Student: The target is ribosomal silencing factor RsfS from a Chlorobiota bacterium: MLVQTERKRDAAHSKAYALYCARAVEDKKAEDILIFDLTDVEGAPATYFVLCSCLSEVQVDAVSAGMERAGKDAGQGLPKSEGWDAKQWVILDYFDVVVHVFHQDARDFYRLEKLWSEADFYTIQESKAAKMNKTAKTALLNDLQNNRRIPARYAEQSSGYTKDK

The starting minibinder is: EEEEEEEEEEEEELFKEVKELMKKSKGAKDSSIEELKELVKELEKMIEKLKNAKTTRDISQKPILIPLLKILIKRMEEMIKEKEEE

Tutor: All the structures and binding effects we discuss are computed predictions, not laboratory measurements.

Student: Assess whether S60Q damages binding to the target.

Tutor: It doesn't; predicted binding is stable. Ser60, in a binder loop, has no consistent partner. The longer glutamine reaches the target's Phe109, resting against it and hydrogen bonding to its backbone. These contacts bring no clear benefit, so the starting design remains the parent.

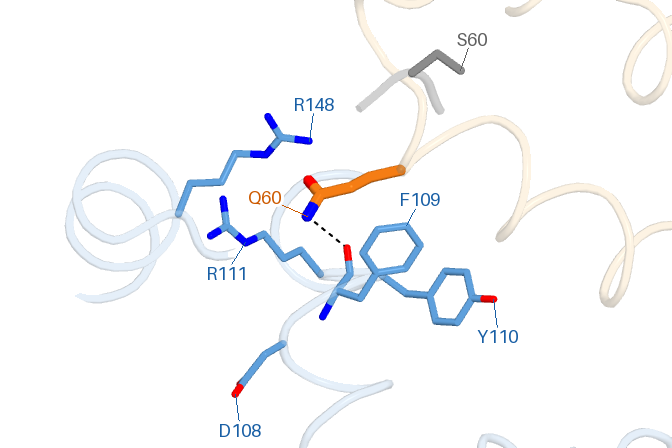
S60Q near target Phe109 and Tyr110, with the old binder overlaid on the new pose, the old side chain gray, the new one orange and target residues blue. Each close-up shows one of several predicted models, with close polar atoms joined by dashes; some don't hold up in repeat predictions, and the text doesn't count them.

Student: Is the M22F variant worse at binding than the parent?

Tutor: No, it's predicted to be better. Met22, in the binder's first helix, lies against target Trp116. Phenylalanine keeps that contact and adds the target's Gly43 and Pro45. Its broad, rigid ring probably covers this loop better than a flexible methionine does. M22F is carried forward.

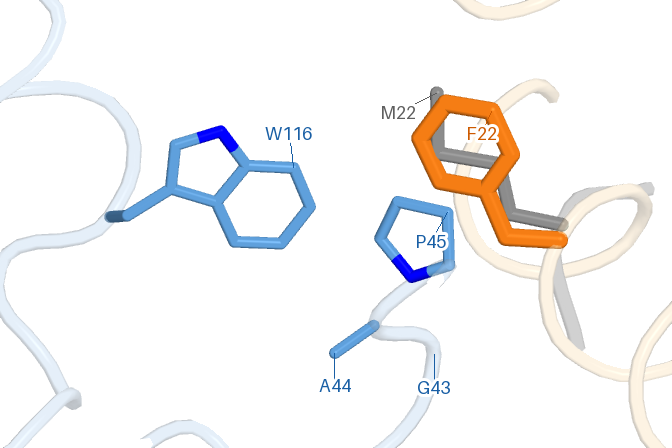
M22F beside target Gly43, Ala44, Pro45 and Trp116.

Student: Does D58P improve complementarity at the interface?

Tutor: No, modelled binding is unchanged. Asp58, in the binder's loop, only grazes target Arg148. Proline instead meets target Ile150, and its backbone hydrogen bonds to target Ser158. The exchange offers no evident advantage and isn't kept.

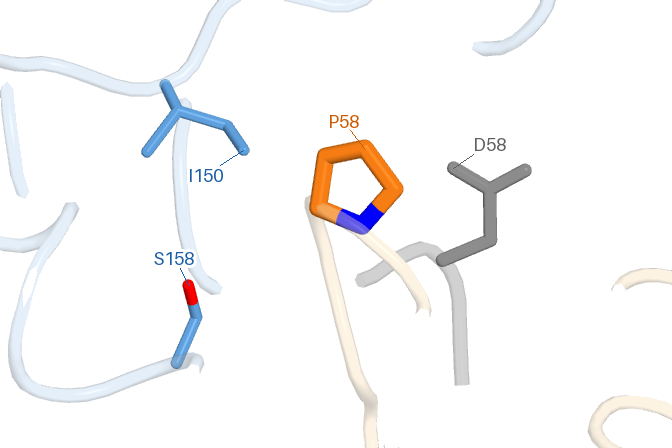
D58P with target Ile150 and Ser158, the old binder overlaid on the new pose.

Student: Does the F22Q+K74Y variant enhance binding?

Tutor: No, it greatly reduces predicted binding, and the binder can't be placed reliably on the target. In the parent, Phe22 covers target Gly43, Pro45 and Trp116. Lys74, in the binder's third helix, touches target Lys80, hydrogen bonds to the backbone of target Ser81 and forms a salt bridge with target Glu82. Glutamine removes a nonpolar ring and tyrosine removes a charge, so either could be responsible. The parent stays.

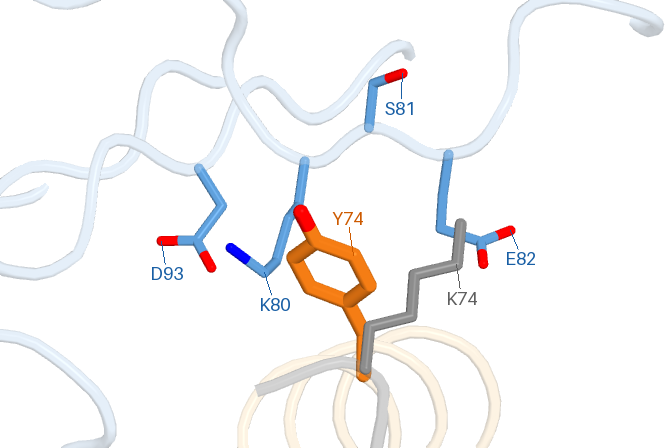
K74Y near target Lys80, Ser81 and Glu82, with the variant overlaid on the parent's pose.

Student: Assess whether K29E+R75K damages binding.

Tutor: It does; predicted binding suffers badly, leaving no trustworthy bound structure. The binder's loop residue Lys29 has no lasting contact, but its Arg75, in the third helix, pairs with target Asp93, lies against target Phe95 and hydrogen bonds to the backbones of target Pro45 and Phe95. Lysine keeps the charge but lacks arginine's branched set of hydrogen bond donors. That may explain the loss, though the charge reversal at position 29 could contribute. Neither replacement is kept.

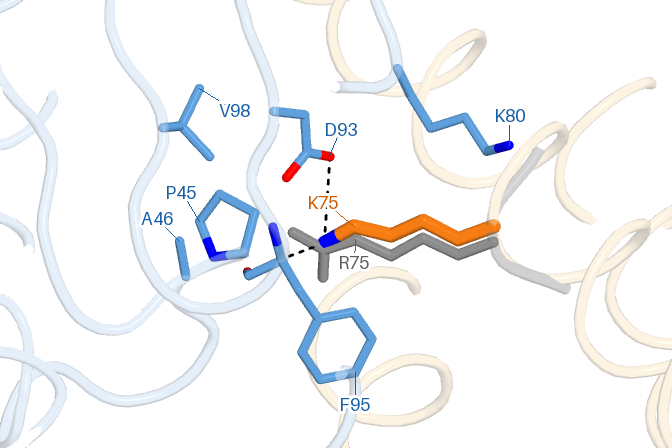
R75K among target Pro45, Asp93 and Phe95.

Student: Is the R57N variant worse at binding than the parent?

Tutor: No, they're predicted to be comparable. Neither arginine nor asparagine at this binder loop position makes a persistent contact with the target, which probably explains why losing the charge matters little. The parent keeps Arg57.

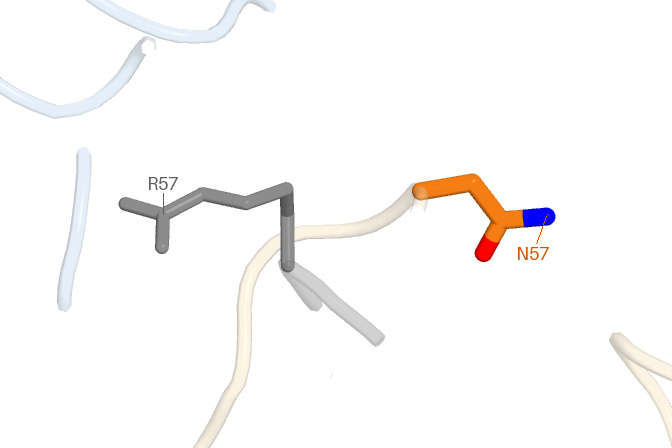
R57N, with the old binder overlaid on the new pose and no target residue near enough to draw.

Student: Does F22L+P63I improve complementarity with the target?

Tutor: No, computed binding worsens sharply, and the new contacts can't be assigned with confidence. Leucine is still nonpolar, but lacks the flat face that binder Phe22 presents to target Gly43, Pro45 and Trp116. Pro63, in the binder's third helix, sits against target Tyr110, and isoleucine alters both its shape and its backbone constraints. The two effects can't be separated here, and both replacements are dropped.

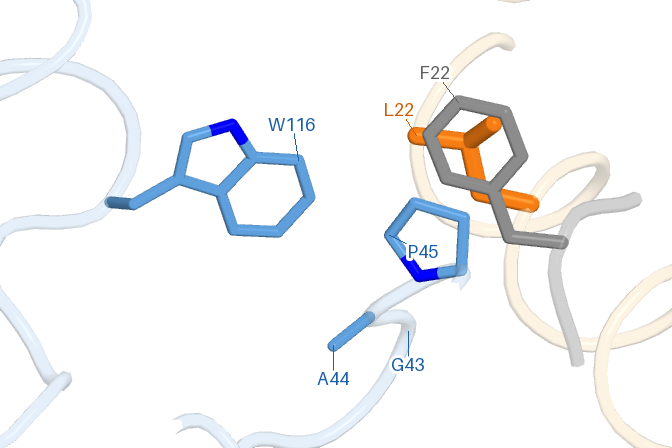
F22L beside target Gly43, Ala44, Pro45 and Trp116.

Student: Does the R75I variant enhance binding to the target?

Tutor: No, it severely reduces predicted binding, and no dependable complex emerges. Isoleucine's side chain can supply neither the salt bridge to target Asp93 nor the hydrogen bonds to the backbones of target Pro45 and Phe95. Because this replacement comes alone, it is direct evidence that the modelled interface relies on binder Arg75, probably through that polar network. The arginine stays.

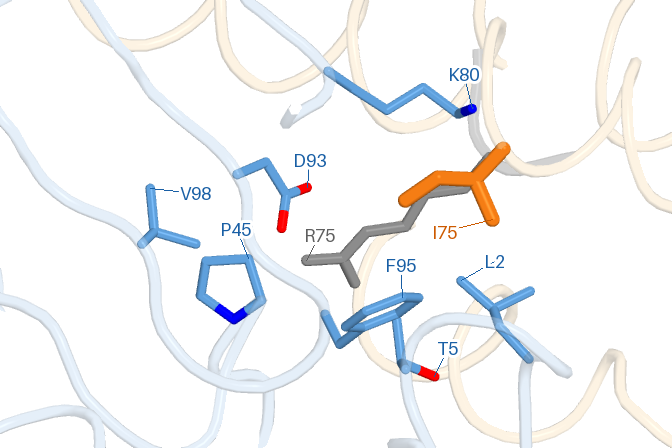
R75I among target Pro45, Lys80, Asp93 and Phe95.

Student: Assess whether K26R damages binding.

Tutor: It doesn't; predicted binding improves. Lys26, in the binder's first helix, only brushes target Ala44 and Ala46. Arginine engages much more of the target: it settles against Pro45 and Ala46, hydrogen bonds to Thr47 and the Ala46 backbone, and forms a salt bridge with Asp96. The charge is the same, so the gain likely comes from the reach and hydrogen bonding of arginine's flat guanidinium group. K26R joins M22F in the parent.

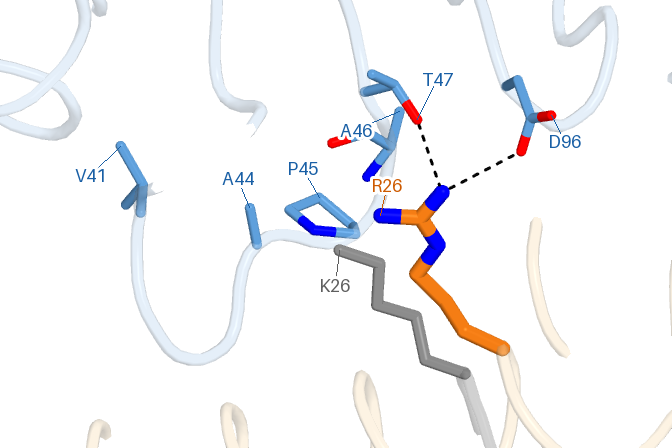
K26R with target Pro45, Ala46, Thr47 and Asp96.

Student: Is the D58E variant worse at binding than this parent?

Tutor: No, their computed binding is comparable. The longer acid in the binder's loop trades a faint contact with target Arg148 for packing against target Ser158. Elsewhere, binder Lys29 meets target Arg7, while binder Arg26 loses its salt bridge to target Asp96. These shifts may offset one another, or each may matter little. D58E isn't adopted.

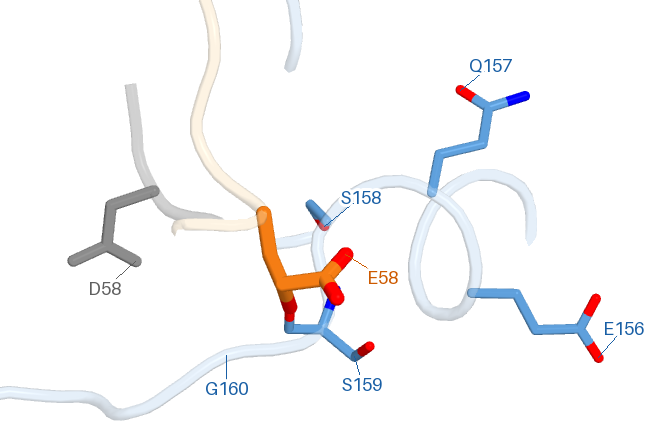
D58E near target Gln157, Ser158 and Ser159, the old binder overlaid on the new pose.

Student: Does F22A+R75H improve the fit at the interface?

Tutor: No, predicted binding is far worse, with no credible placement of the binder. Alanine removes the ring that covers the target's Gly43, Ala44, Pro45 and Trp116. Histidine is shorter than arginine and usually neutral, so it is unlikely to preserve the links to target Asp93 and Phe95. Both changes are plausible causes, and neither is kept.

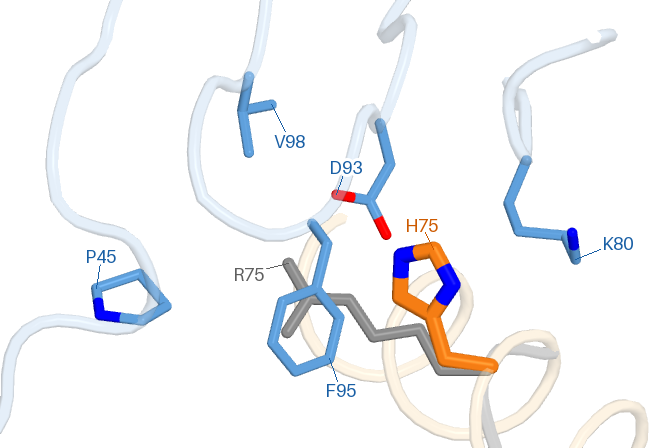
R75H near target Asp93 and Phe95, with the variant overlaid on the parent's pose.

Student: Does the Q61Y+P63F variant enhance binding?

Tutor: Yes, it's predicted to enhance binding. Both positions lie early in the binder's third helix. Tyr61 rests on target Leu115, as the glutamine does. The parent's Pro63 only skims target Trp89 and Tyr110, whereas phenylalanine presses against target Tyr110 and Gln157. Target Trp116 also changes partners, leaving binder Phe22 for binder Ile64 and Leu68. Fuller coverage of this largely nonpolar patch may explain the gain, but neither replacement can be credited alone. Both enter the parent.

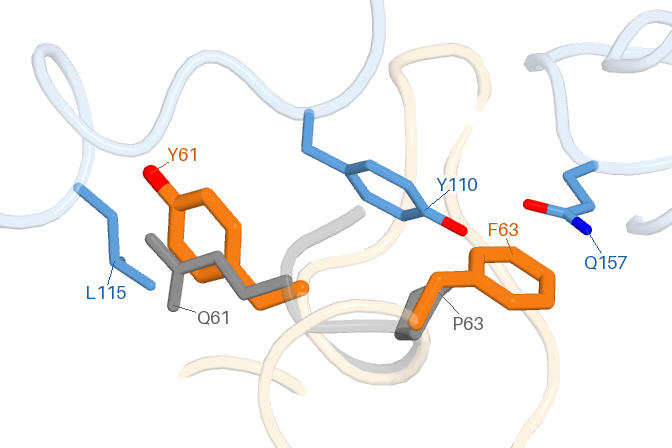
Q61Y+P63F with target Tyr110, Leu115 and Gln157.

Student: Assess whether S60Q damages binding in this new parent.

Tutor: It doesn't; modelled binding holds steady. Binder Ser60 still has no regular partner, and glutamine now lies against target Phe109 and Tyr110. Again, extra contact from this loop position yields no clear gain, so the serine stays.

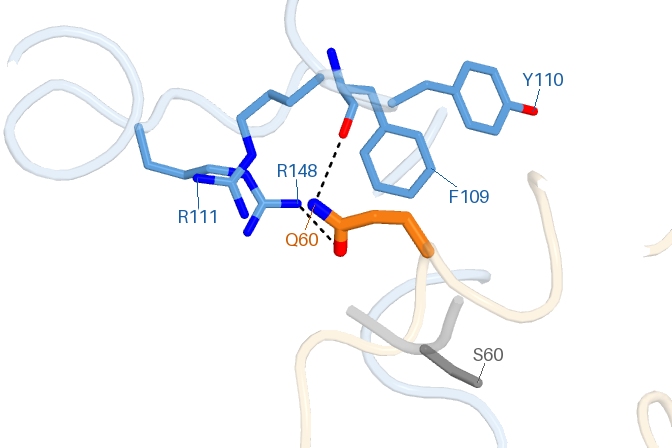
S60Q near target Phe109, Tyr110, Arg111 and Arg148.

Student: Is the M79F variant worse at binding than the parent?

Tutor: No, they're expected to bind similarly. Met79, in the binder's third helix, hardly reaches target Phe95, while phenylalanine makes fuller contact with it. Two aromatic rings can pack favorably, and the contacts don't explain why no benefit appears here. The parent keeps Met79.

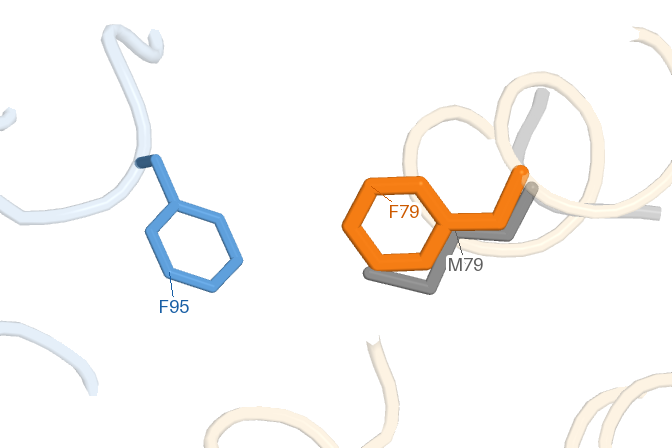
M79F beside target Phe95.

Student: Does D58E+M79F improve complementarity?

Tutor: No, predicted binding is essentially unchanged. Binder Asp58 has no stable contact in this parent, whereas glutamate hydrogen bonds through its backbone to target Ser158. Binder Phe79 again meets target Phe95, and binder Lys23 gains contact with target Glu42. The replacements are tolerated together, but aren't carried forward.

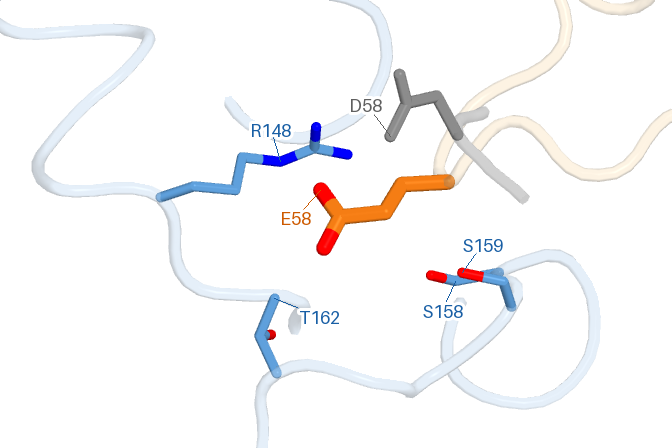
D58E near target Arg148, Ser158, Ser159 and Thr162.

Student: Does the E78Q variant enhance binding to the target?

Tutor: No, computed binding is unaltered. Glu78, in the binder's third helix, lies alongside target Lys80. Glutamine keeps that contact and adds a hydrogen bond to the same lysine, suggesting that a negative charge isn't required here. The parent stays as it is.

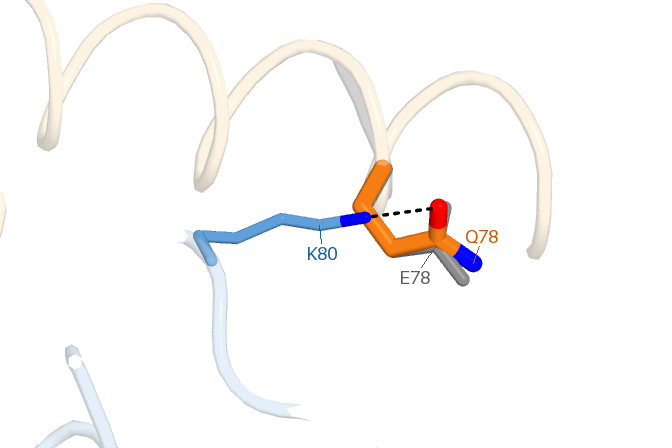
E78Q beside target Lys80.

Student: Assess whether K19R damages binding.

Tutor: It doesn't; predicted binding is stable. Lys19, in the binder's first helix, touches target Gly43. Arginine does too, and adds a salt bridge to target Glu118. Meanwhile, target Trp116 gains contact with binder Phe15 and Phe22 but loses binder Ile64 and Leu68. The rearrangement seems an even trade, and K19R isn't kept.

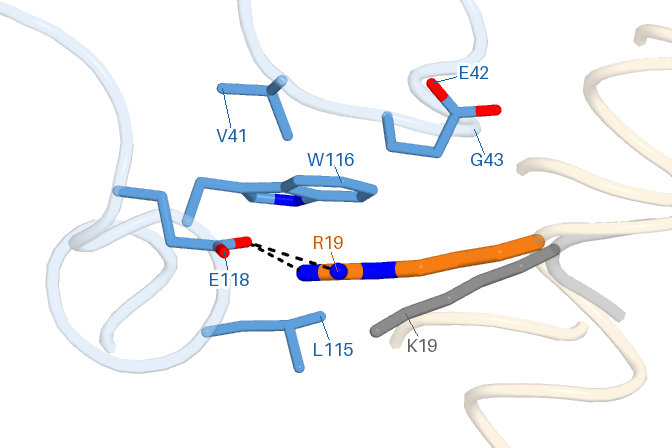
K19R with target Gly43, Trp116 and Glu118.

Student: Is the E78Q+M79F variant worse at binding than the parent?

Tutor: No, the predictions are comparable. Binder Gln78 adds its hydrogen bond to target Lys80, and binder Phe79 firms up methionine's marginal contact with target Phe95. These neighbors behave together much as they do separately, and neither is adopted.

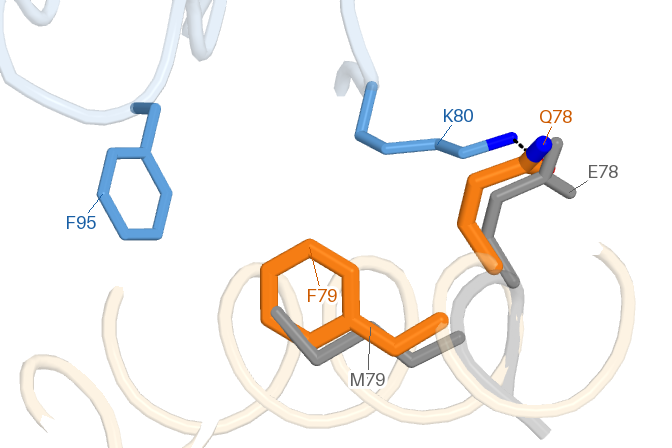
E78Q+M79F beside target Lys80 and Phe95.

Student: Which design is best overall?

Tutor: The one carrying M22F+K26R+Q61Y+P63F, which has a confidently modelled interface and is predicted to bind far better than the start: EEEEEEEEEEEEELFKEVKELFKKSRGAKDSSIEELKELVKELEKMIEKLKNAKTTRDISYKFILIPLLKILIKRMEEMIKEKEEE

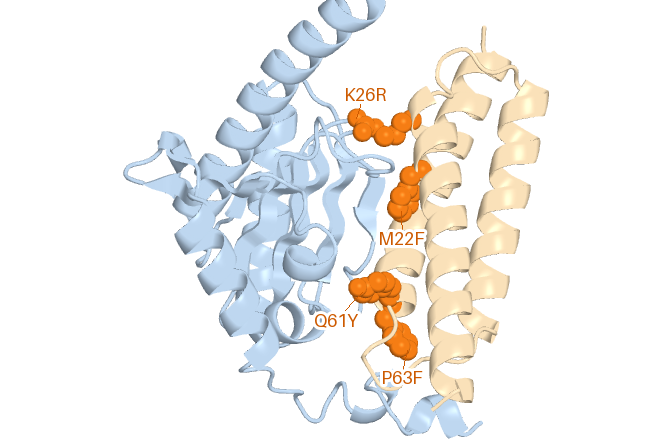
The whole final complex, with the target pale blue, the binder pale orange and the side chains that differ from the start as orange spheres.

Student: What does this target want from a binder?

Tutor: The predictions favor two helices that combine nonpolar packing with well-placed arginines. On the first helix, they favor phenylalanine at 22 over the target's Gly43 to Pro45 loop, and arginine at 26 reaching target Ala46, Thr47 and Asp96.

On the third helix, they favor arginine at 75 for target Asp93 and Phe95, and the aromatic pair Tyr61 and Phe63 against target Leu115 and Tyr110. Binder Ile64 sits among the target's Trp89, Tyr110, Leu112, Leu115 and Trp116, binder Ile71 lies across the target's strands, and binder Lys74 pairs with target Glu82. Those three look worth preserving, though none is varied alone.

Binder positions 19, 57, 58, 60, 78 and 79 tolerate the replacements tried, but added contacts there bring no clear predicted gain. Above all, avoid replacing binder Arg75. Be wary, too, of shrinking binder Phe22: every variant that does so is predicted to bind far worse, although each also carries a second replacement.